Substitutions in a minibinder against a RelE/StbE family toxin

The binder covered a surface of strands, flanked by helix and loop residues, on a type II toxin-antitoxin system mRNA interferase toxin of the RelE/StbE family from Thermodesulfobacteriota. All structures and outcomes described here were computed, not measured.

Target sequence: MAWKVEFSNVAERQIHKLDRHVQQRIIDWLSDRIEGCKDPRHFGEPLKGGKAGFWRYRIGNYRILCELQDDRLVVLALNVGHRREIYSRKR

Starting binder, 87 residues: MSDYDDENVIYAANAFHFDPETAEEARIFLAAIEFVMREAARLAREGIYGGTRTRYMEAEGRRVRVTLFQSEEDDKLVLRRMVMEIQ

Predicted structure:
């Protein structure tokens, strides 16, 4: 069976507020790589501290925080954010 | 009825800028985003568009301090940034 991408209400509102070309880029990336895939863990990386469920994809200057729901074969996009900017650093 | 569906609220591109390292932090962050969207919608309905406000919430058994940085543009509440501090 194949995985599907879904968006939470919050993520949907976040995507809707982005410039149209950014929206298209994010949607196309997810459609091309994750929608219908056999292993959504082939891309991206997990968050620490949980075997589970939280995954992060990077698409250009944006990252998508997701929950992987194995029981439903769903990648649930939860938050879209611009990558940490700048900075700095500093030690 | 959607508590955070308000056309008079605009979220800046980096309004929710936090990069969780752990699953616990991710759950707290997501809860904070939802909390702030509800609060911004409520503030807009009350006509309180600009300024800086602090709120407290709980997530994952932790107390979270959330600061909203707002501005008013064209009779809309612009949420410029949310800053959260897990206490």
């Amino acid at each position: 069976m194949a995985w599907k991408v879904e968006f939470s209400n919050v993520a949907e509102r976040q995507i809707h507020k982005l410039d149209r070309h950014v929206q298209q880029r994010i949607i196309d990336w997810l459609s091309d790589r994750i929608e219908g895939c056999k292993d959504p863990r082939h891309f991206g990386e997990p968050l620490k501290g949980g075997k589970a469920g939280f995954w992060r994809y990077r698409i250009g200057n944006y990252r998508i925080l997701c929950e992987l729901q194995d029981d439903r074969l769903v990648v649930l996009a939860l938050n879209v954010g611009h990558r940490r900017e700048i900075y700095s650093r500093k030690r | 009825m959607s508590d955070y569906d308000d056309e008079n609220v605009i979220y800046a591109a980096n309004a929710f800028h936090f990069d969780p390292e752990t699953a616990e932090e991710a759950r707290i962050f997501l809860a904070a985003i939802e909390f702030v969207m509800r609060e911004a919608a409520r503030l807009a309905r009350e006509g309180i568009y600009g300024g800086t406000r602090t709120r407290y919430m709980e997530a994952e058994g932790r107390r979270v301090r959330v600061t909203l940085f707002q501005s008013e543009e064209d009779d809309k509440l612009v949420l410029r940034r949310m800053v959260m501090e897990i206490q």

At the start, the binder's loop from Phe18 to Thr22 ran past target Leu47, Lys48, Arg56 and Arg63, and its first helix lay across target Phe54, Leu65 and Leu78. Every substitution was in the binder, and each mutant was made from and compared with the current lead, initially this design.

With threonine 22 to isoleucine and arginine 27 to asparagine, predicted engagement of the target persisted about unchanged. The binder adopted a different pose, in which loop residue 22 left target Lys48 and helix residue 27 traded target Phe54 for a marginal contact with Ile86.

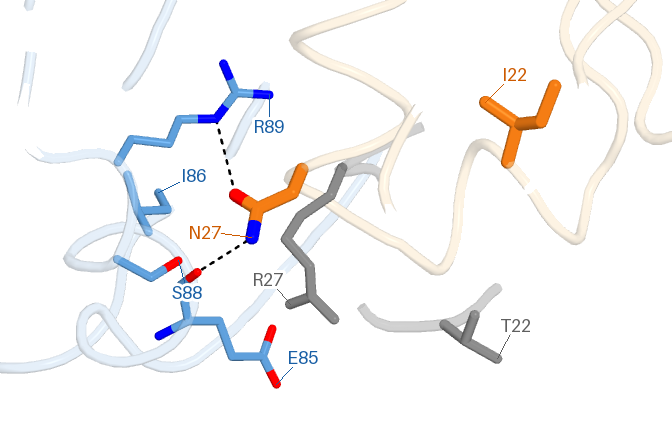
Arginine 27 to asparagine and threonine 22 to isoleucine near target Glu85, Ile86, Ser88 and Arg89, with the old binder laid onto the new pose, old side chains gray, new ones orange and target residues blue. The close-ups each come from a single predicted structure, whose polar contacts are dashed; the text counts only contacts that most of the models share.

Phenylalanine 29 to isoleucine with leucine 30 to isoleucine left predicted binding essentially as it was. In the helix, Ile30 still filled the hydrophobic patch of target Phe54, Leu65 and Leu78. Residue 29 lost target Asn79, perhaps offset by new contacts nearer the binder's amino terminus.

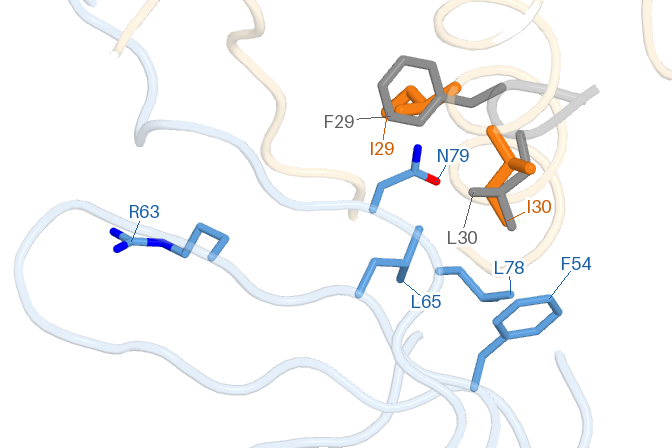
Leucine 30 and phenylalanine 29 to isoleucine, with target Phe54, Arg63, Leu65, Leu78 and Asn79.

With aspartate 5 to alanine and glutamate 21 to glutamine, the modelled complex seemed more loosely bound. Asp5 had formed a salt bridge with target Arg13, and Glu21 a backbone hydrogen bond with target Lys48. The mutant could not be placed reliably, but removing acidic loop residues beside basic partners was a plausible cause.

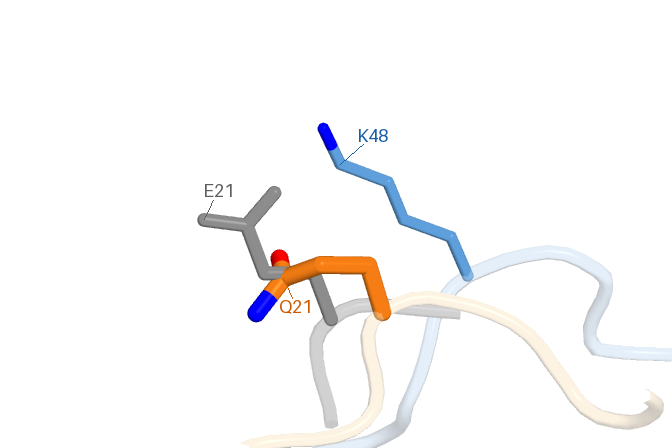
Glutamate 21 to glutamine, with target Lys48.

When phenylalanine 16 to glutamine and glutamate 21 to leucine were introduced, the predicted complex was far weaker. Phe16 had only grazed target Gln14. The loop lost both a ring and a charge, and with the binder's position uncertain, neither loss could be singled out.

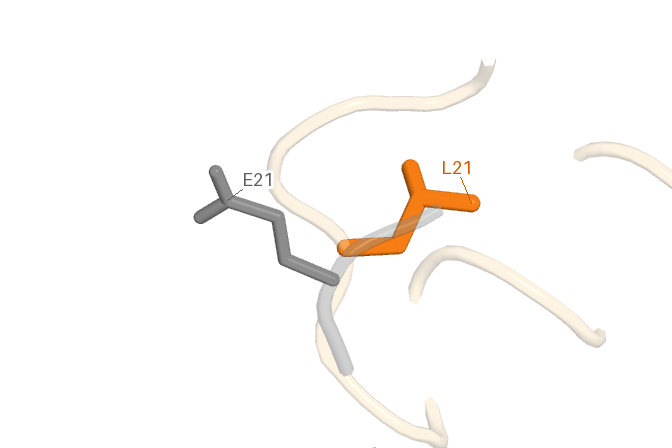
Glutamate 21 to leucine, with the mutant laid onto the earlier design's pose and no target residue near enough to draw.

Predicted engagement by the alanine 26 to phenylalanine mutant stayed about level. Ala26, in the helix, had touched target Phe54, and the ring also reached Leu47, Leu65 and Leu78. Binder Pro20 lost target Leu47, so the added bulk may partly have replaced existing packing.

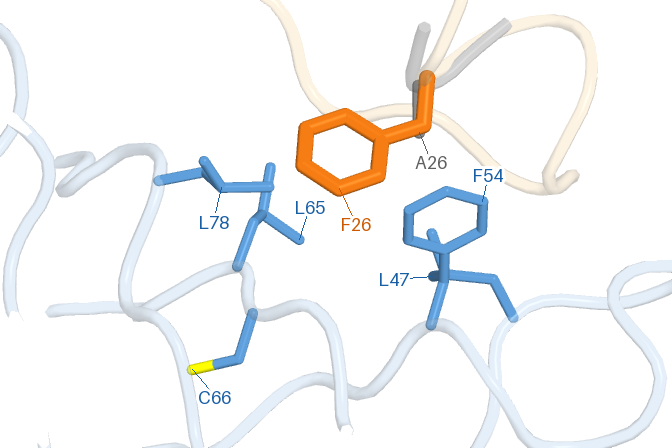
Alanine 26 to phenylalanine, with target Leu47, Phe54, Leu65, Cys66 and Leu78.

Asparagine 14 to tyrosine with phenylalanine 29 to glutamine reduced predicted binding. Asn14, in the loop, had brushed target His82, and Phe29 had rested against target Asn79. No dependable structure emerged to explain the decline.

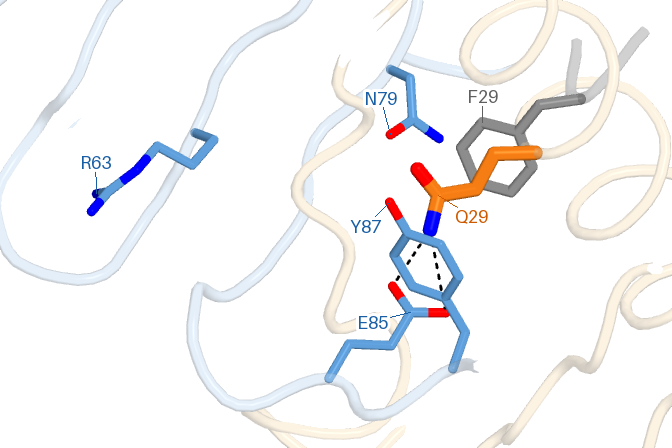
Phenylalanine 29 to glutamine, with target Arg63, Asn79, Glu85 and Tyr87.

With histidine 17 to phenylalanine and isoleucine 33 to leucine, the modelled complex seemed about as tightly bound. Phe17 lay along target His82 through Glu85, a stretch the histidine had only skimmed, and helix residue 33 settled more fully against target Val10 and Asn79. The extra contact brought no evident benefit, and the starting design remained the current lead.

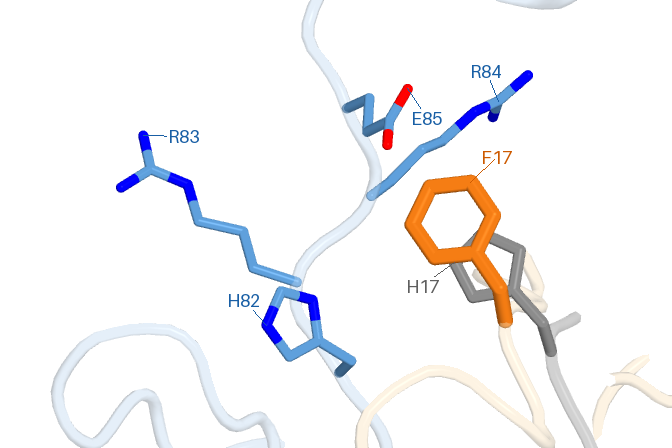
Histidine 17 to phenylalanine, with target His82, Arg83, Arg84 and Glu85.

When histidine 17 to alanine and alanine 23 to glutamine were introduced, the predicted complex was tighter. Ala23, at the start of the helix, had touched target Phe54 and shared a backbone hydrogen bond with Lys48. Gln23 kept these, added hydrogen bonds to the backbone of target Leu47 and Phe54, and nestled against Gly49 and Ala52. Ala17 only grazed target Ile86. An amide suits exposed backbone, making glutamine the likelier contributor, although this mutant did not isolate it. The pair became the current lead.

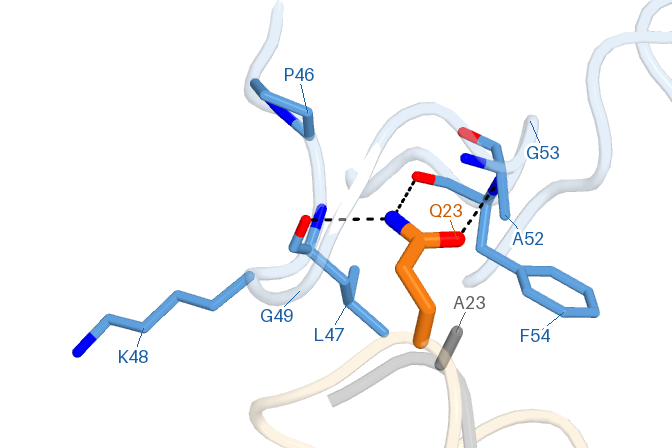
Alanine 23 to glutamine, with target Pro46 through Gly49 and Ala52 through Phe54.

Predicted engagement waned with tyrosine 11 to arginine and glutamate 21 to threonine. Tyr11, in the first strand, had leaned on target Arg13, and arginine placed a like charge there despite bonding to target Lys17 through its backbone. Thr21 kept the backbone bond to target Lys48, while binder Met37 lost target Val10. Both substitutions made the binder more positive, probably unhelpful on this basic surface.

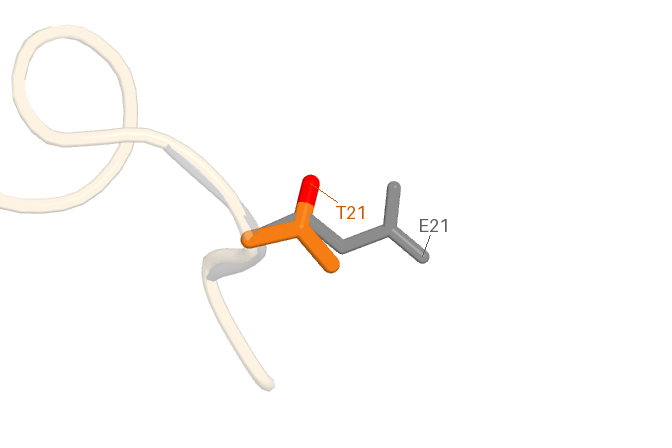
Glutamate 21 to threonine, with no target residue near enough to draw.

Aspartate 75 to glycine left predicted binding much as it was. This loop position had no persistent contact with the target before or after.

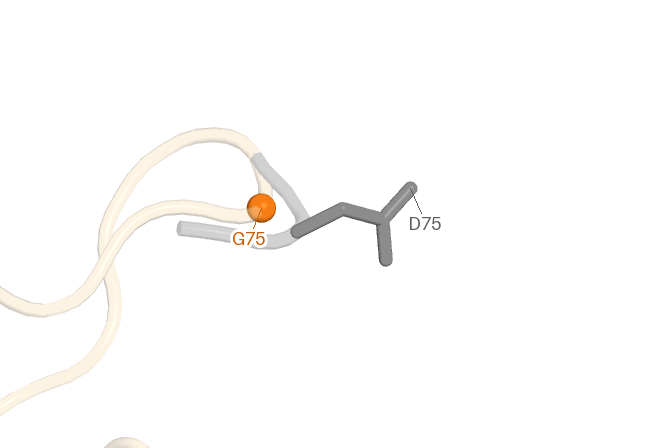
Aspartate 75 to glycine, with no target residue near enough to draw.

With glutamate 21 to aspartate and methionine 37 to glutamate, the modelled complex seemed more tightly bound. Asp21 preserved both the negative charge and the backbone bond to target Lys48. Helix residue 37 exchanged nonpolar contact with target Val10 for a salt bridge to Arg13, which may have outweighed binder Ile33 also leaving Val10. Both substitutions entered the current lead, their separate effects unknown.

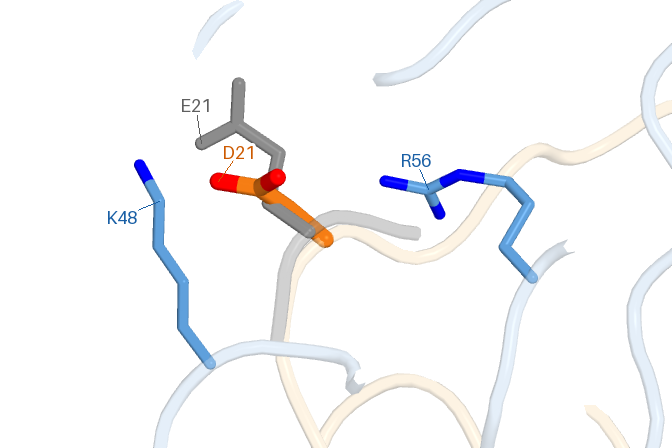
Glutamate 21 to aspartate, with target Lys48 and Arg56.

When asparagine 14 to aspartate was introduced, the predicted complex was tighter. Neither residue touched the target consistently, although binder Ile33 regained target Val10. Direct contacts did not explain the gain, which might have reflected long-range attraction or loop shape. Asp14 was carried forward.

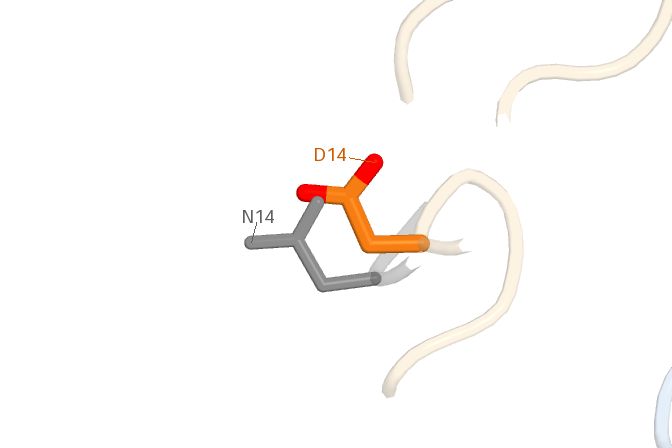
Asparagine 14 to aspartate, with no target residue near enough to draw.

Predicted engagement by the isoleucine 33 to glutamate and threonine 67 to glutamate mutant fell sharply. Residue 33 left target Val10 and hydrogen bonded to Gln14 and Asn79, while strand residue 67 stayed out of contact. The pose shifted, and binder Phe16 lost target Val10 and Gln14. A charge beside nonpolar Val10 was the more obvious suspect, though it was not tested alone.

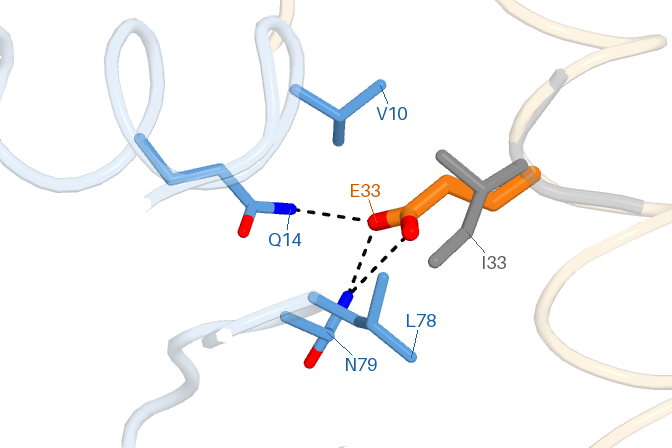
Isoleucine 33 to glutamate near target Val10, Gln14, Leu78 and Asn79, with the old binder laid onto the new pose.

Glutamine 23 to alanine with arginine 42 to lysine greatly reduced predicted binding. Residue 23 lost its side-chain hydrogen bonds to the backbone of target Leu47, Lys51 and Phe54, retaining only the backbone link to Lys48. Helix residue 42 had no lasting contact in either form. The binder shifted, and its Tyr11, Ala13 and Phe16 lost their packing against target Arg13, Lys17 and Val10, respectively.

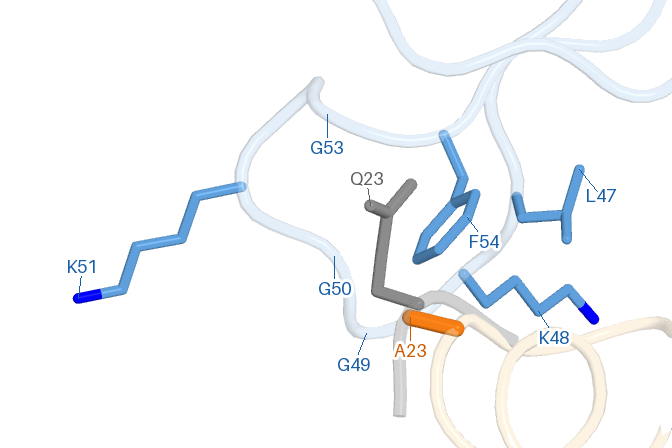
Glutamine 23 to alanine, with target Leu47 through Lys51, Gly53 and Phe54.

With glutamine 23 to alanine alone, the modelled complex seemed far more loosely bound. Ala23 still touched target Phe54, but the pose again shifted and the same distant contacts disappeared. This substitution was therefore sufficient for a large loss, suggesting that the glutamine held this lead in register.

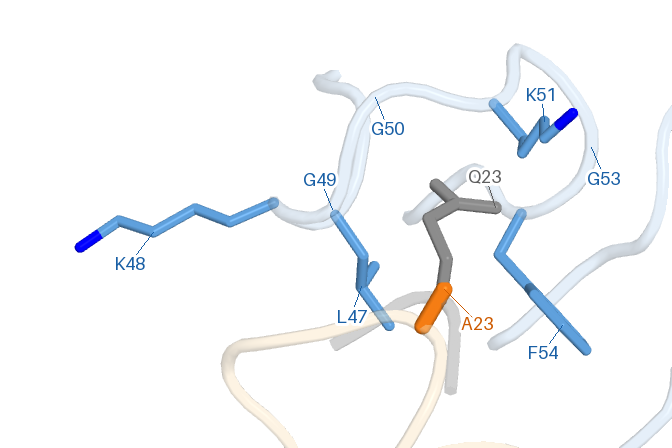
Glutamine 23 to alanine as a single substitution, with target Leu47 through Lys51, Gly53 and Phe54.

When phenylalanine 16 to tyrosine and glutamine 23 to alanine were introduced together, the predicted complex was tighter. The glutamine's bonds were again lost and the pose shifted, but Tyr16 kept its ring against target Val10 and its backbone bond to Asn79. Binder Ala13 took over bonding to target Gln14, and Ala17 settled against target Ile86, although Ile33 left Val10 and Asp14 approached the like-charged target Glu85. Tyrosine was the only difference from the preceding mutant and thus accounted for the recovery, perhaps by reseating the loop, since no bond from its hydroxyl was evident. This became the current lead.

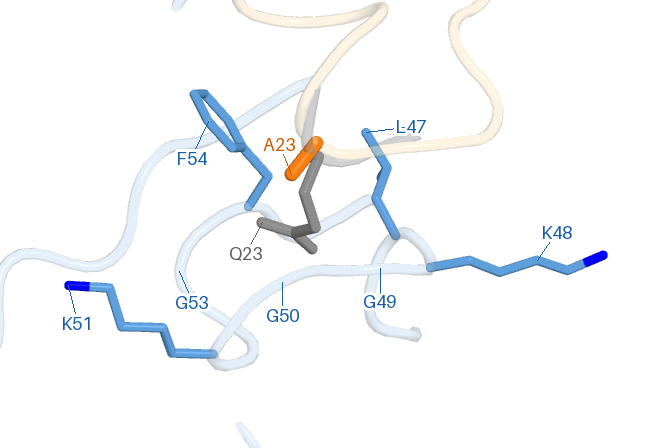
Glutamine 23 to alanine in the Tyr16 mutant, with target Leu47 through Lys51, Gly53 and Phe54.

Predicted engagement waned with phenylalanine 18 to tyrosine and alanine 23 to glutamine. Gln23 again bonded to the backbone of target Leu47 and Phe54. Tyr18 kept the backbone bond to target Arg63 but lost the phenylalanine's packing against Tyr87, Ser88 and Arg89, and binder Ala17 and Asp19 also let go of Tyr87. Either the hydroxyl fitted poorly or glutamine no longer suited this pose.

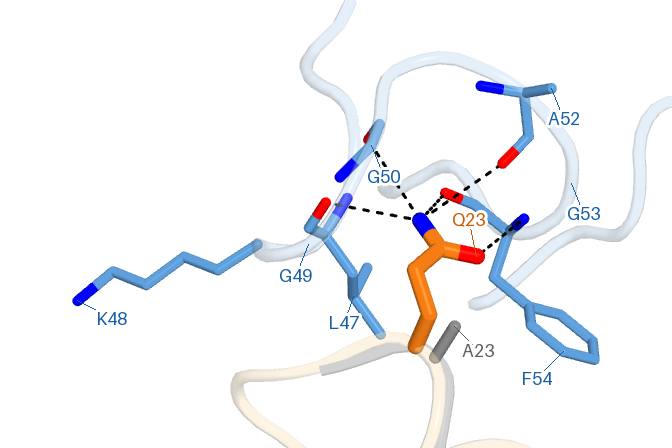
Alanine 23 to glutamine, with target Leu47 through Gly50 and Ala52 through Phe54.

The best design overall was therefore the mutant that paired Tyr16 with Ala23. It also carried Asp14, Ala17, Asp21 and Glu37, and it was predicted to bind far better than the start, with a confidently modelled interface.

Final binder: MSDYDDENVIYAADAYAFDPDTAEEARIFLAAIEFVEREAARLAREGIYGGTRTRYMEAEGRRVRVTLFQSEEDDKLVLRRMVMEIQ

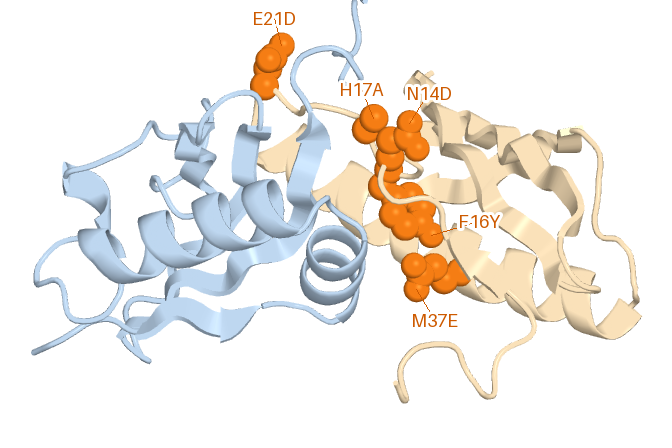
The whole final complex, with the target pale blue, the binder pale orange and side chains that differ from the start as orange spheres.

Overall, the predictions favored a binder that met this target's arginines with acids: Asp19 against target Arg56 and Arg63, and Glu37 against target Arg13. Nonpolar Pro20, Ala26, Phe29 and Leu30 covered the patch of target Leu47, Phe54, Leu65 and Leu78, where extra bulk at binder position 26 added no clear advantage. In the binder's loop, the preferred combination was tyrosine at 16 against target Val10, alanine at 17 and phenylalanine at 18 along target Ile86 to Arg89, and aspartate at 14. Binder residues 21 and 23 anchored target Lys48 through their backbones, and position 23 needed glutamine in the lead with Phe16 but accepted alanine alongside Tyr16. The predictions disfavored alanine at 23 without that tyrosine in the later lead. On the less certain evidence of paired substitutions, they also argued against removing the acid at 21, placing arginine at 11 beside target Arg13, charging position 33, or putting glutamine at 16 or tyrosine at 18.